Researcher: The surface this nanobody covers is a patch of strands, loops and a short helix on a small ubiquitin-related modifier protein from Striga.

The target sequence is: MASAKVKKESEGPITVKIQIDRGGQIGQQSRSFTIHMDDPLRRIMLDFCDFFNLIYPLLRFTFEGLRIRESHTARDLGIEDGDVIDVFSEATGGYMLKINS

The starting nanobody, numbered sequentially along its chain, is: QVQLVESGGGLVQAGGSLRLSCAASGFTIEGYRNRWYRQAPGKEREWVAAIKEDGSGTYYADSVKGRFTISRDNAKNTVYLQMNSLKPEDTAVYYCNVSETDPYGRNIFYWGQGTQVTVSA

In silico complex, binder last:
Amino acid sequence: MASAKVKKESEGPITVKIQIDRGGQIGQQSRSFTIHMDDPLRRIMLDFCDFFNLIYPLLRFTFEGLRIRESHTARDLGIEDGDVIDVFSEATGGYMLKINS
Amino acid sequence: QVQLVESGGGLVQAGGSLRLSCAASGFTIEGYRNRWYRQAPGKEREWVAAIKEDGSGTYYADSVKGRFTISRDNAKNTVYLQMNSLKPEDTAVYYCNVSETDPYGRNIFYWGQGTQVTVSA
């Protein structure tokens, strides 16, 4: 029966874009990465920082507003091919609006 | 005004079924990636299911595969999660999420407020 192999086809490599809005004249900086669904996202987050000369501990990586931990995988977060990871500065953009409800 | 409203949660015995609805207003849900997440007390929000923006594929976390079915009714502007063979570990607040990336790379997403599902032994 082919049902056991359906997972392997859906588990092929995916492309994920990481982006940061630097503001001003710099604007948005982005880089795409090819990963497997079960790869820890730590590598591409570090590679993104190295590429743009950013300091990893000062940044917050998010998917759909959810903070990404180093051990998270695309599967853990429901990230699919073509999805976007948004990056923010912990020092400047870490505050959330307080919701009283 | 853009809004997602989940409904259909409740208390159900193990082995039972529930159908969750996520009704969108202020935008057309067709063309967006639709996902369900859940969050149990004291745990991180975890992904459950997704349906592609054109409806061409559905995807499930291993813990729910074969038991849950995501679907979309574009005429009603609503996404559904059919939950069968429910287990106590399925107890959580279930959240609807929709998202797209526009041609300029901007990530647009919305979350609902959640609906409680409680599965008793």

How do they meet?

Modeller: Structures and outcomes here are all computed, not measured, with each effect resting on how a prediction rates the interface. The binder's CDR1 faces target Glu80 and Asp83, CDR3 runs past target Glu64 and Val84, and framework residues cover target Leu66 and Leu77.

Researcher: Each round edits the binder's parent sequence, the best so far. What about p.Arg33Asn with p.Tyr59Leu?

Modeller: The pair comes out far behind in the prediction. Arg33 in CDR1 forms a salt bridge with target Asp83 and a hydrogen bond to the Asp81 backbone, while Tyr59 in CDR2 only grazes target Glu80. The variant has no reliable pose. Lost charge may be why, but the edits are not separated.

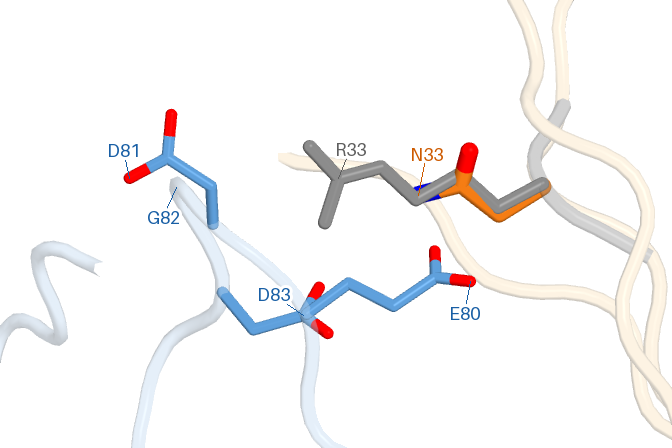
Edit p.Arg33Asn overlaid on the parent pose near Asp81 and Asp83, with the old side chain gray, the new one orange and target residues blue. The close-ups each come from a single predicted structure, whose polar contacts are dashed; the text counts only contacts that most of the models share.

Researcher: And p.Thr101Arg, in CDR3?

Modeller: That is expected to be a weaker binder. Thr101 rests against target Val84, whereas arginine reaches Asp83 and the Gly82 backbone. Other contacts go, including the backbone hydrogen bond from binder Gly105 to target Gln19, so the long side chain may disturb the loop.

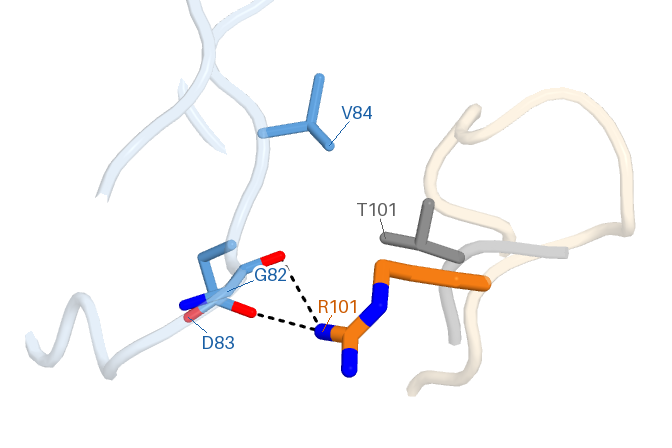
Edit p.Thr101Arg beside target Gly82, Asp83 and Val84.

Researcher: What does p.Phe109Lys do?

Modeller: It falls far behind in the prediction. The ring of Phe109 in CDR3 lies over target Glu64 and Gly65, and lysine yields no dependable pose. A flexible, charged chain probably cannot replace that flat cover.

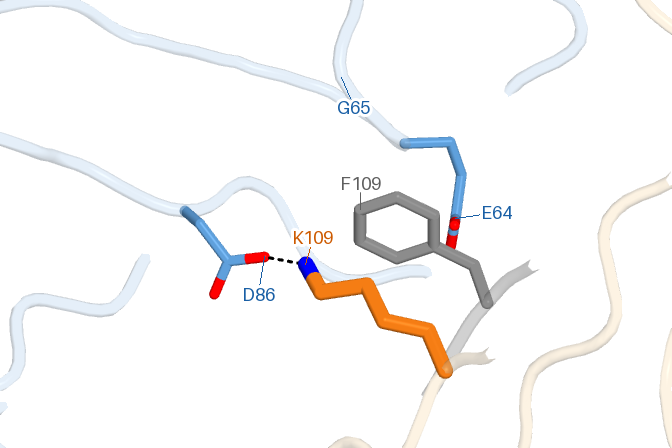
Edit p.Phe109Lys near target Glu64 and Gly65.

Researcher: How about p.Arg33Lys with p.Ser99Ala?

Modeller: A much weaker binder is expected, and its placement is uncertain. Lysine keeps the charge that pairs with target Asp83 but offers fewer hydrogen bonds. Alanine removes a CDR3 hydroxyl at the edge of target Glu64. Either could matter.

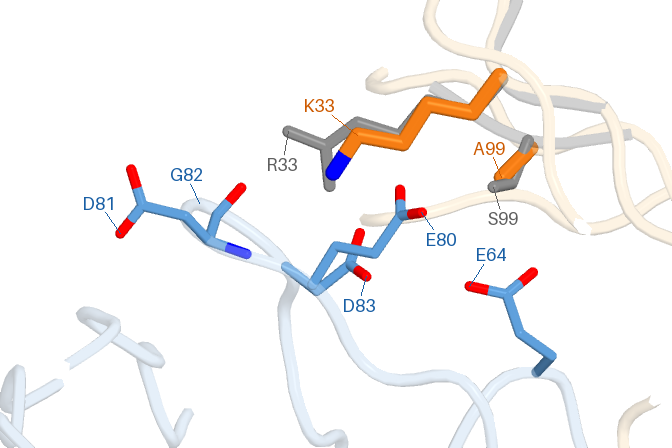
Edits p.Arg33Lys and p.Ser99Ala overlaid on the parent pose near target Glu64 and Asp83.

Researcher: And p.Ala50Asn with p.Phe109Thr?

Modeller: Together they come out far behind in the prediction, without a settled pose. Ala50 in CDR2 hardly meets target Glu80, while threonine removes the ring over Glu64 and Gly65. That echoes the lysine result at 109, though Asn50 may contribute.

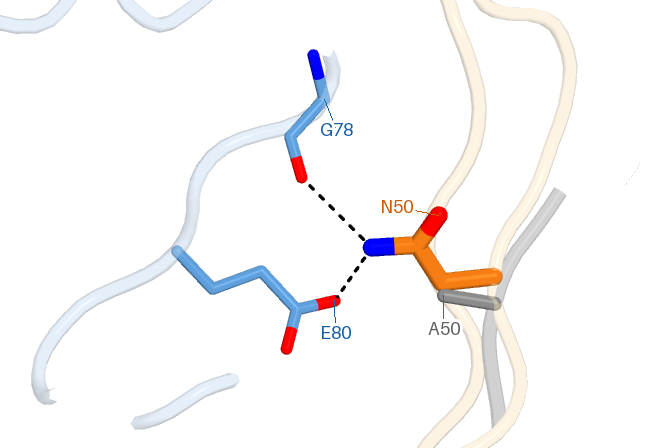
Edit p.Ala50Asn near target Gly78 and Glu80.

Researcher: What happens with p.Arg35Lys?

Modeller: It is expected to be a stronger binder and becomes the parent sequence. Arg35 in CDR1 touches target Phe63, bonds to the Gly78 backbone and pairs with Glu80 and Asp83. Lysine pairs with Glu64 instead. The pose shifts, and binder Arg33 gives up target Asp81 and gains Glu64. The slimmer side chain may let both positive charges sit better among the carboxylates.

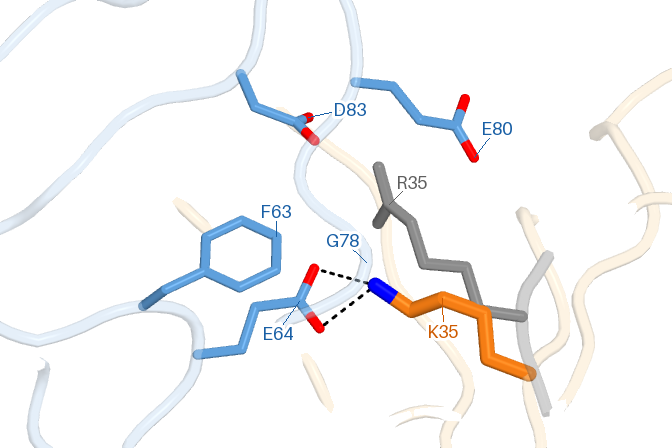
Edit p.Arg35Lys among target Phe63, Glu64, Glu80 and Asp83.

Researcher: And p.Arg33His?

Modeller: The prediction puts it far behind. Arg33 now bridges target Glu64, Glu80 and Asp83, and histidine gives no trustworthy pose. Shorter and mostly uncharged, it presumably cannot span that acidic cluster.

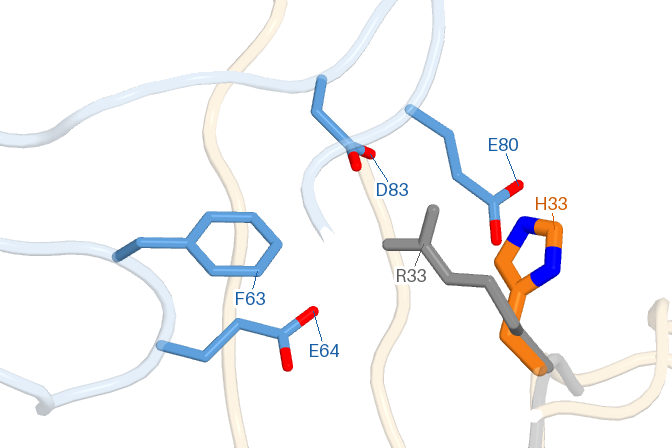
Edit p.Arg33His overlaid on the parent pose near target Glu64, Glu80 and Asp83.

Researcher: What about p.Lys35Tyr with p.Asn107His?

Modeller: Expect a much weaker binder, with no clear predicted pose. Tyrosine removes the charge facing target Glu64, and histidine replaces a CDR3 amide that hydrogen-bonds to target Asp86 and the Val84 backbone. Their shares cannot be told apart.

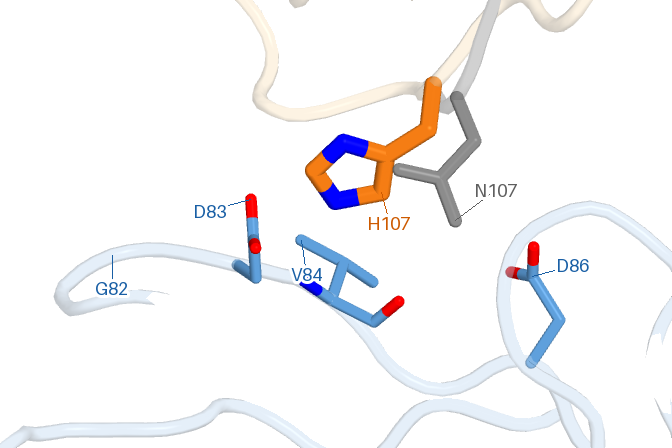
Edit p.Asn107His overlaid on the parent pose near target Val84 and Asp86.

Researcher: And p.Glu100Arg with p.Tyr110Trp, both in CDR3?

Modeller: This pair comes out ahead in the prediction, and both edits join the parent sequence. Position 100 has no lasting target contact before or after, and tryptophan loses the packing of Tyr110 against target Ile99. The contacts do not explain the gain.

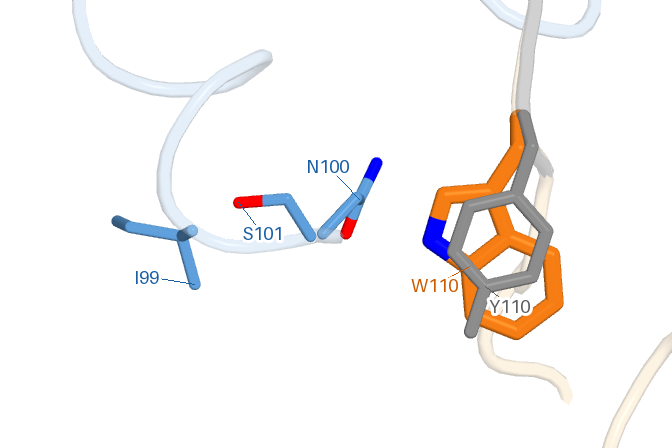
Edit p.Tyr110Trp near target Ile99, Asn100 and Ser101.

Researcher: How does p.Asn97Phe fare?

Modeller: It is expected to be a far weaker binder. Asn97, at the base of CDR3, hydrogen-bonds to target Glu64. Phenylalanine gives no reliable pose, plausibly because it puts a bulky, nonpolar ring against that carboxylate.

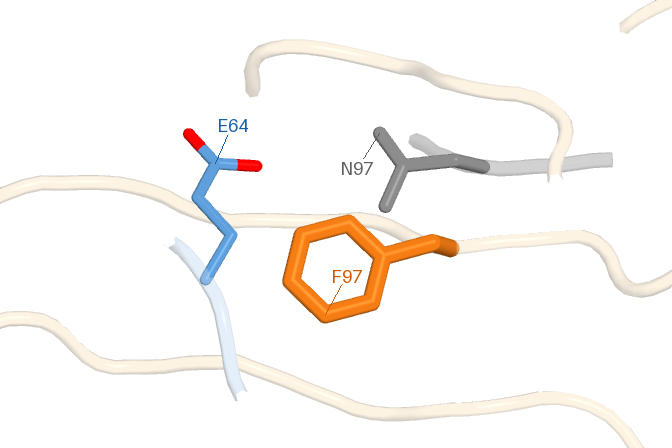
Edit p.Asn97Phe beside target Glu64.

Researcher: And p.Thr101Ile?

Modeller: A stronger binder is expected, so the parent sequence takes this edit. Threonine only brushes target Asp83 and Val84 in the current pose, while isoleucine packs against both. A slightly larger, nonpolar branch seems to fill the gap.

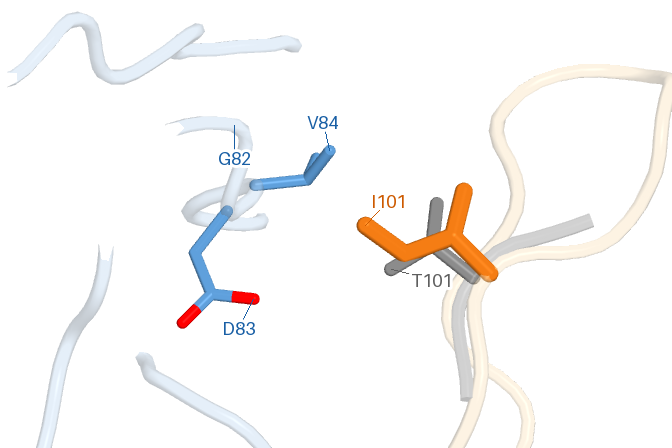
Edit p.Thr101Ile beside target Asp83 and Val84.

Researcher: What about p.Phe109Tyr?

Modeller: It comes out about level in the prediction, and Phe109 stays. Both rings cover target Glu64 and Gly65, suggesting that the aromatic face matters and the hydroxyl adds little.

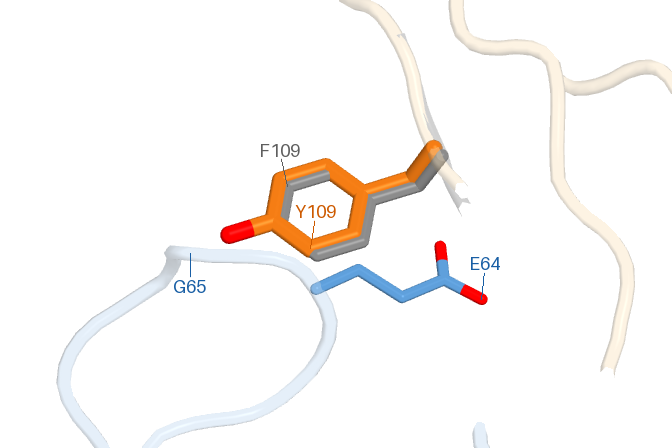
Edit p.Phe109Tyr over target Glu64 and Gly65.

Researcher: And the reversal, p.Trp110Tyr?

Modeller: Predicted binding is about the same, so Trp110 remains. Neither residue holds a target contact here, although the pose shifts and binder Ile101 loses target Val84. This points to Arg100 as the source of the earlier gain, perhaps through long-range attraction to the acidic patch, though that edit never appears alone.

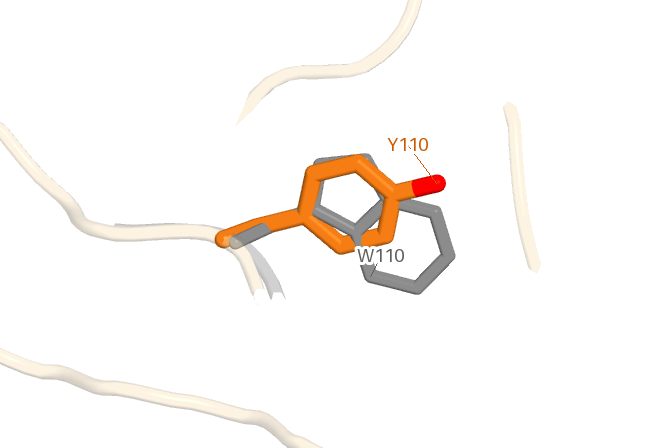
Edit p.Trp110Tyr, with no target residue close enough to draw.

Researcher: What does p.Ser99Asp do?

Modeller: It lands far behind in the prediction. Ser99 now hydrogen-bonds to target Glu64, and aspartate leaves the pose unresolved. Repulsion between the two carboxylates is a likely cause.

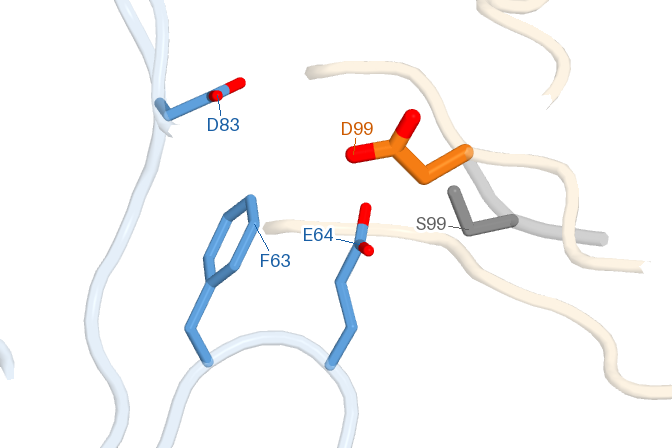
Edit p.Ser99Asp near target Phe63, Glu64 and Asp83.

Researcher: And p.Arg33Gln with p.Asn97His?

Modeller: That is expected to be a much weaker binder, with no dependable pose. Glutamine cannot make the salt bridges to target Glu64, Glu80 and Asp83, and histidine replaces another partner of Glu64. Both positions are sensitive on their own, so neither edit can be singled out.

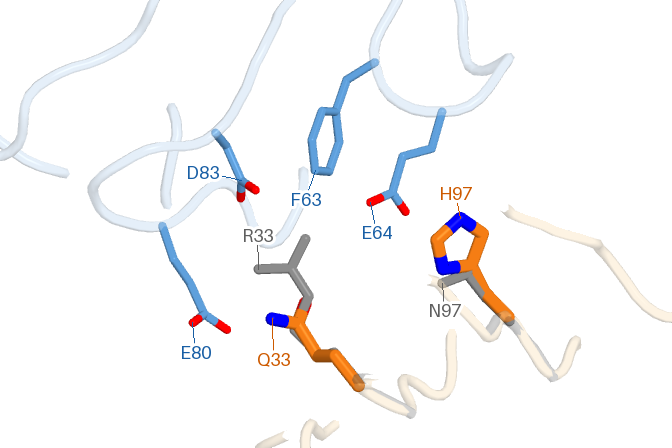
Edits p.Arg33Gln and p.Asn97His overlaid on the parent pose near target Glu64, Glu80 and Asp83.

Researcher: How about p.Gly31Asn?

Modeller: The prediction is essentially unchanged, and the parent sequence keeps glycine. Neither residue at this CDR1 position makes a persistent target contact, which probably explains the tolerance.

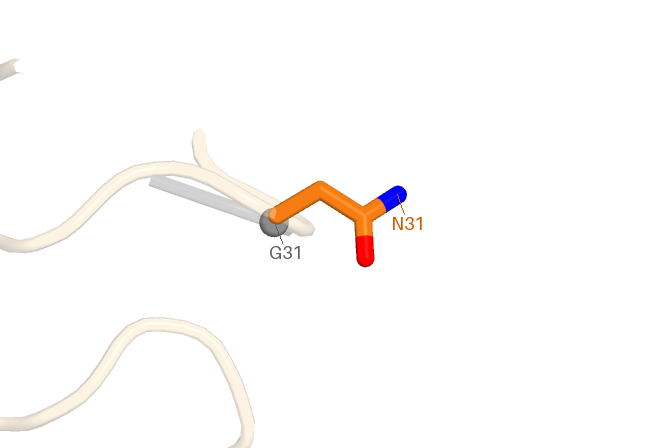
Edit p.Gly31Asn, with no target residue close enough to draw.

Researcher: And p.Asn107Met?

Modeller: It comes out far behind in the prediction. Methionine packs against target Glu64, Asp83 and Val84 but forfeits the hydrogen bonds to Asp86 and the Val84 backbone. Binder Gly105 switches from target Gln19 to Lys17, and binder Tyr37 stops packing against target Leu77. Extra bulk apparently cannot replace a well-placed amide.

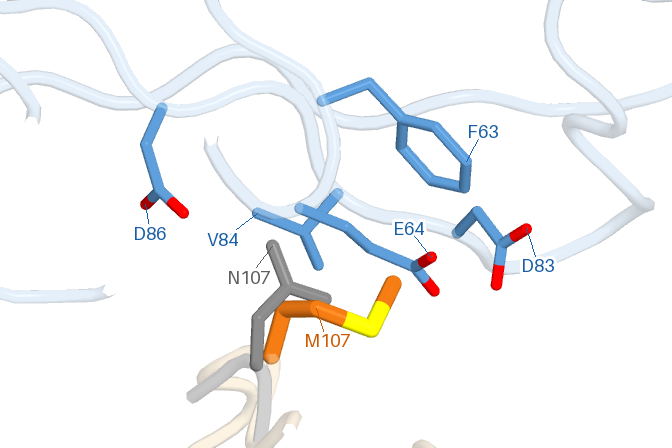
Edit p.Asn107Met among target Glu64, Asp83, Val84 and Asp86.

Researcher: What about p.Arg33Lys with p.Asn107His?

Modeller: Again a much weaker binder is expected. Lysine keeps the salt bridges to target Glu80 and Asp83 but loses Glu64. Histidine bonds to Glu64 and Asp86 and packs against Phe63, Glu64 and Val84, yet loses the Val84 backbone bond. Either loss could outweigh the added contacts.

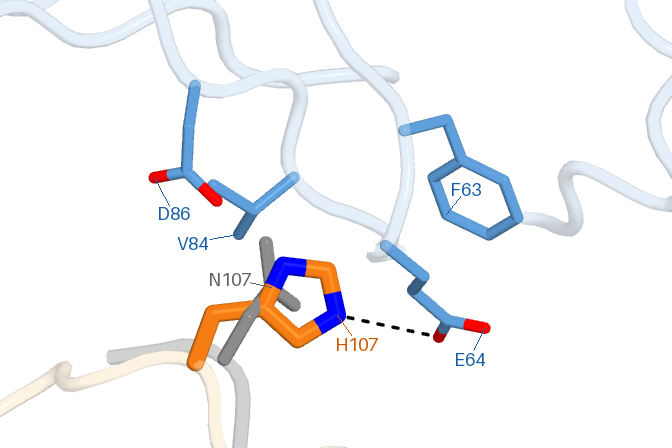
Edit p.Asn107His among target Phe63, Glu64, Val84 and Asp86.

Researcher: And p.Ile101Phe?

Modeller: It comes out behind in the prediction. The ring still meets target Asp83 and Val84, but binder Gly105 loses target Gln19, as with arginine at 101, and binder Lys65 nears the like-charged target Lys8. Large side chains here may displace the loop.

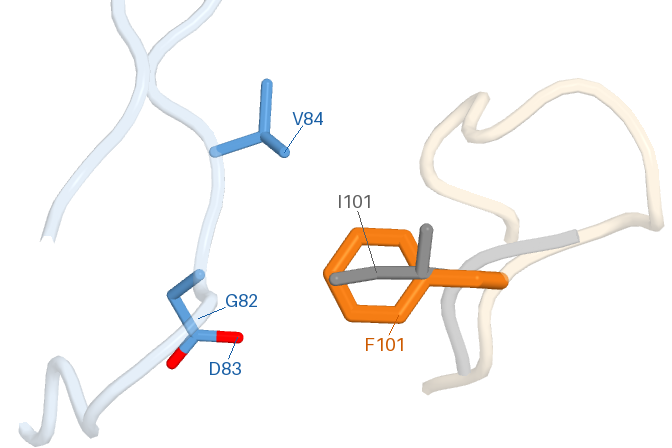
Edit p.Ile101Phe beside target Asp83 and Val84.

Researcher: Which design is best overall?

Modeller: The one carrying p.Arg35Lys, p.Glu100Arg, p.Thr101Ile and p.Tyr110Trp. It is expected to be a much stronger binder than the start, and its interface is predicted with confidence.

Its sequence is: QVQLVESGGGLVQAGGSLRLSCAASGFTIEGYRNKWYRQAPGKEREWVAAIKEDGSGTYYADSVKGRFTISRDNAKNTVYLQMNSLKPEDTAVYYCNVSRIDPYGRNIFWWGQGTQVTVSA

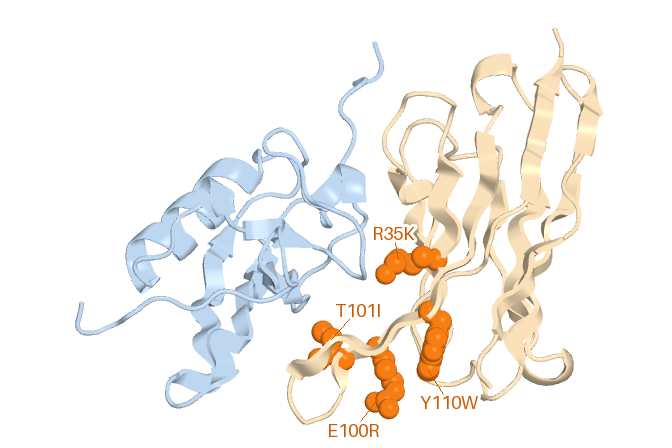
The final complex, with the target pale blue, the binder pale orange and side chains that differ from the start as orange spheres.

Researcher: So what does this target want from a binder?

Modeller: The predictions favor positive charge and hydrogen-bond donors around target Glu64, Glu80 and Asp83. On the binder, that means arginine at 33 to reach all three, lysine at 35, and small, neutral, polar Asn97 and Ser99 facing Glu64. They also favor asparagine at 107 for target Asp86 and the Val84 backbone, a compact nonpolar isoleucine at 101, and an aromatic ring at 109 over target Glu64 and Gly65. Arg100 may help from a distance, while positions 31 and 110 tolerate the changes tried.

Binder Tyr37, Arg45, Trp47 and Trp111 cover the patch around target Leu66 and Leu77, and binder Glu44 pairs with target Arg69, though no round tests them. The predictions argue against replacing Arg33, putting an acid at 99, adding large side chains at 97, 101 or 107, and removing the ring at 109.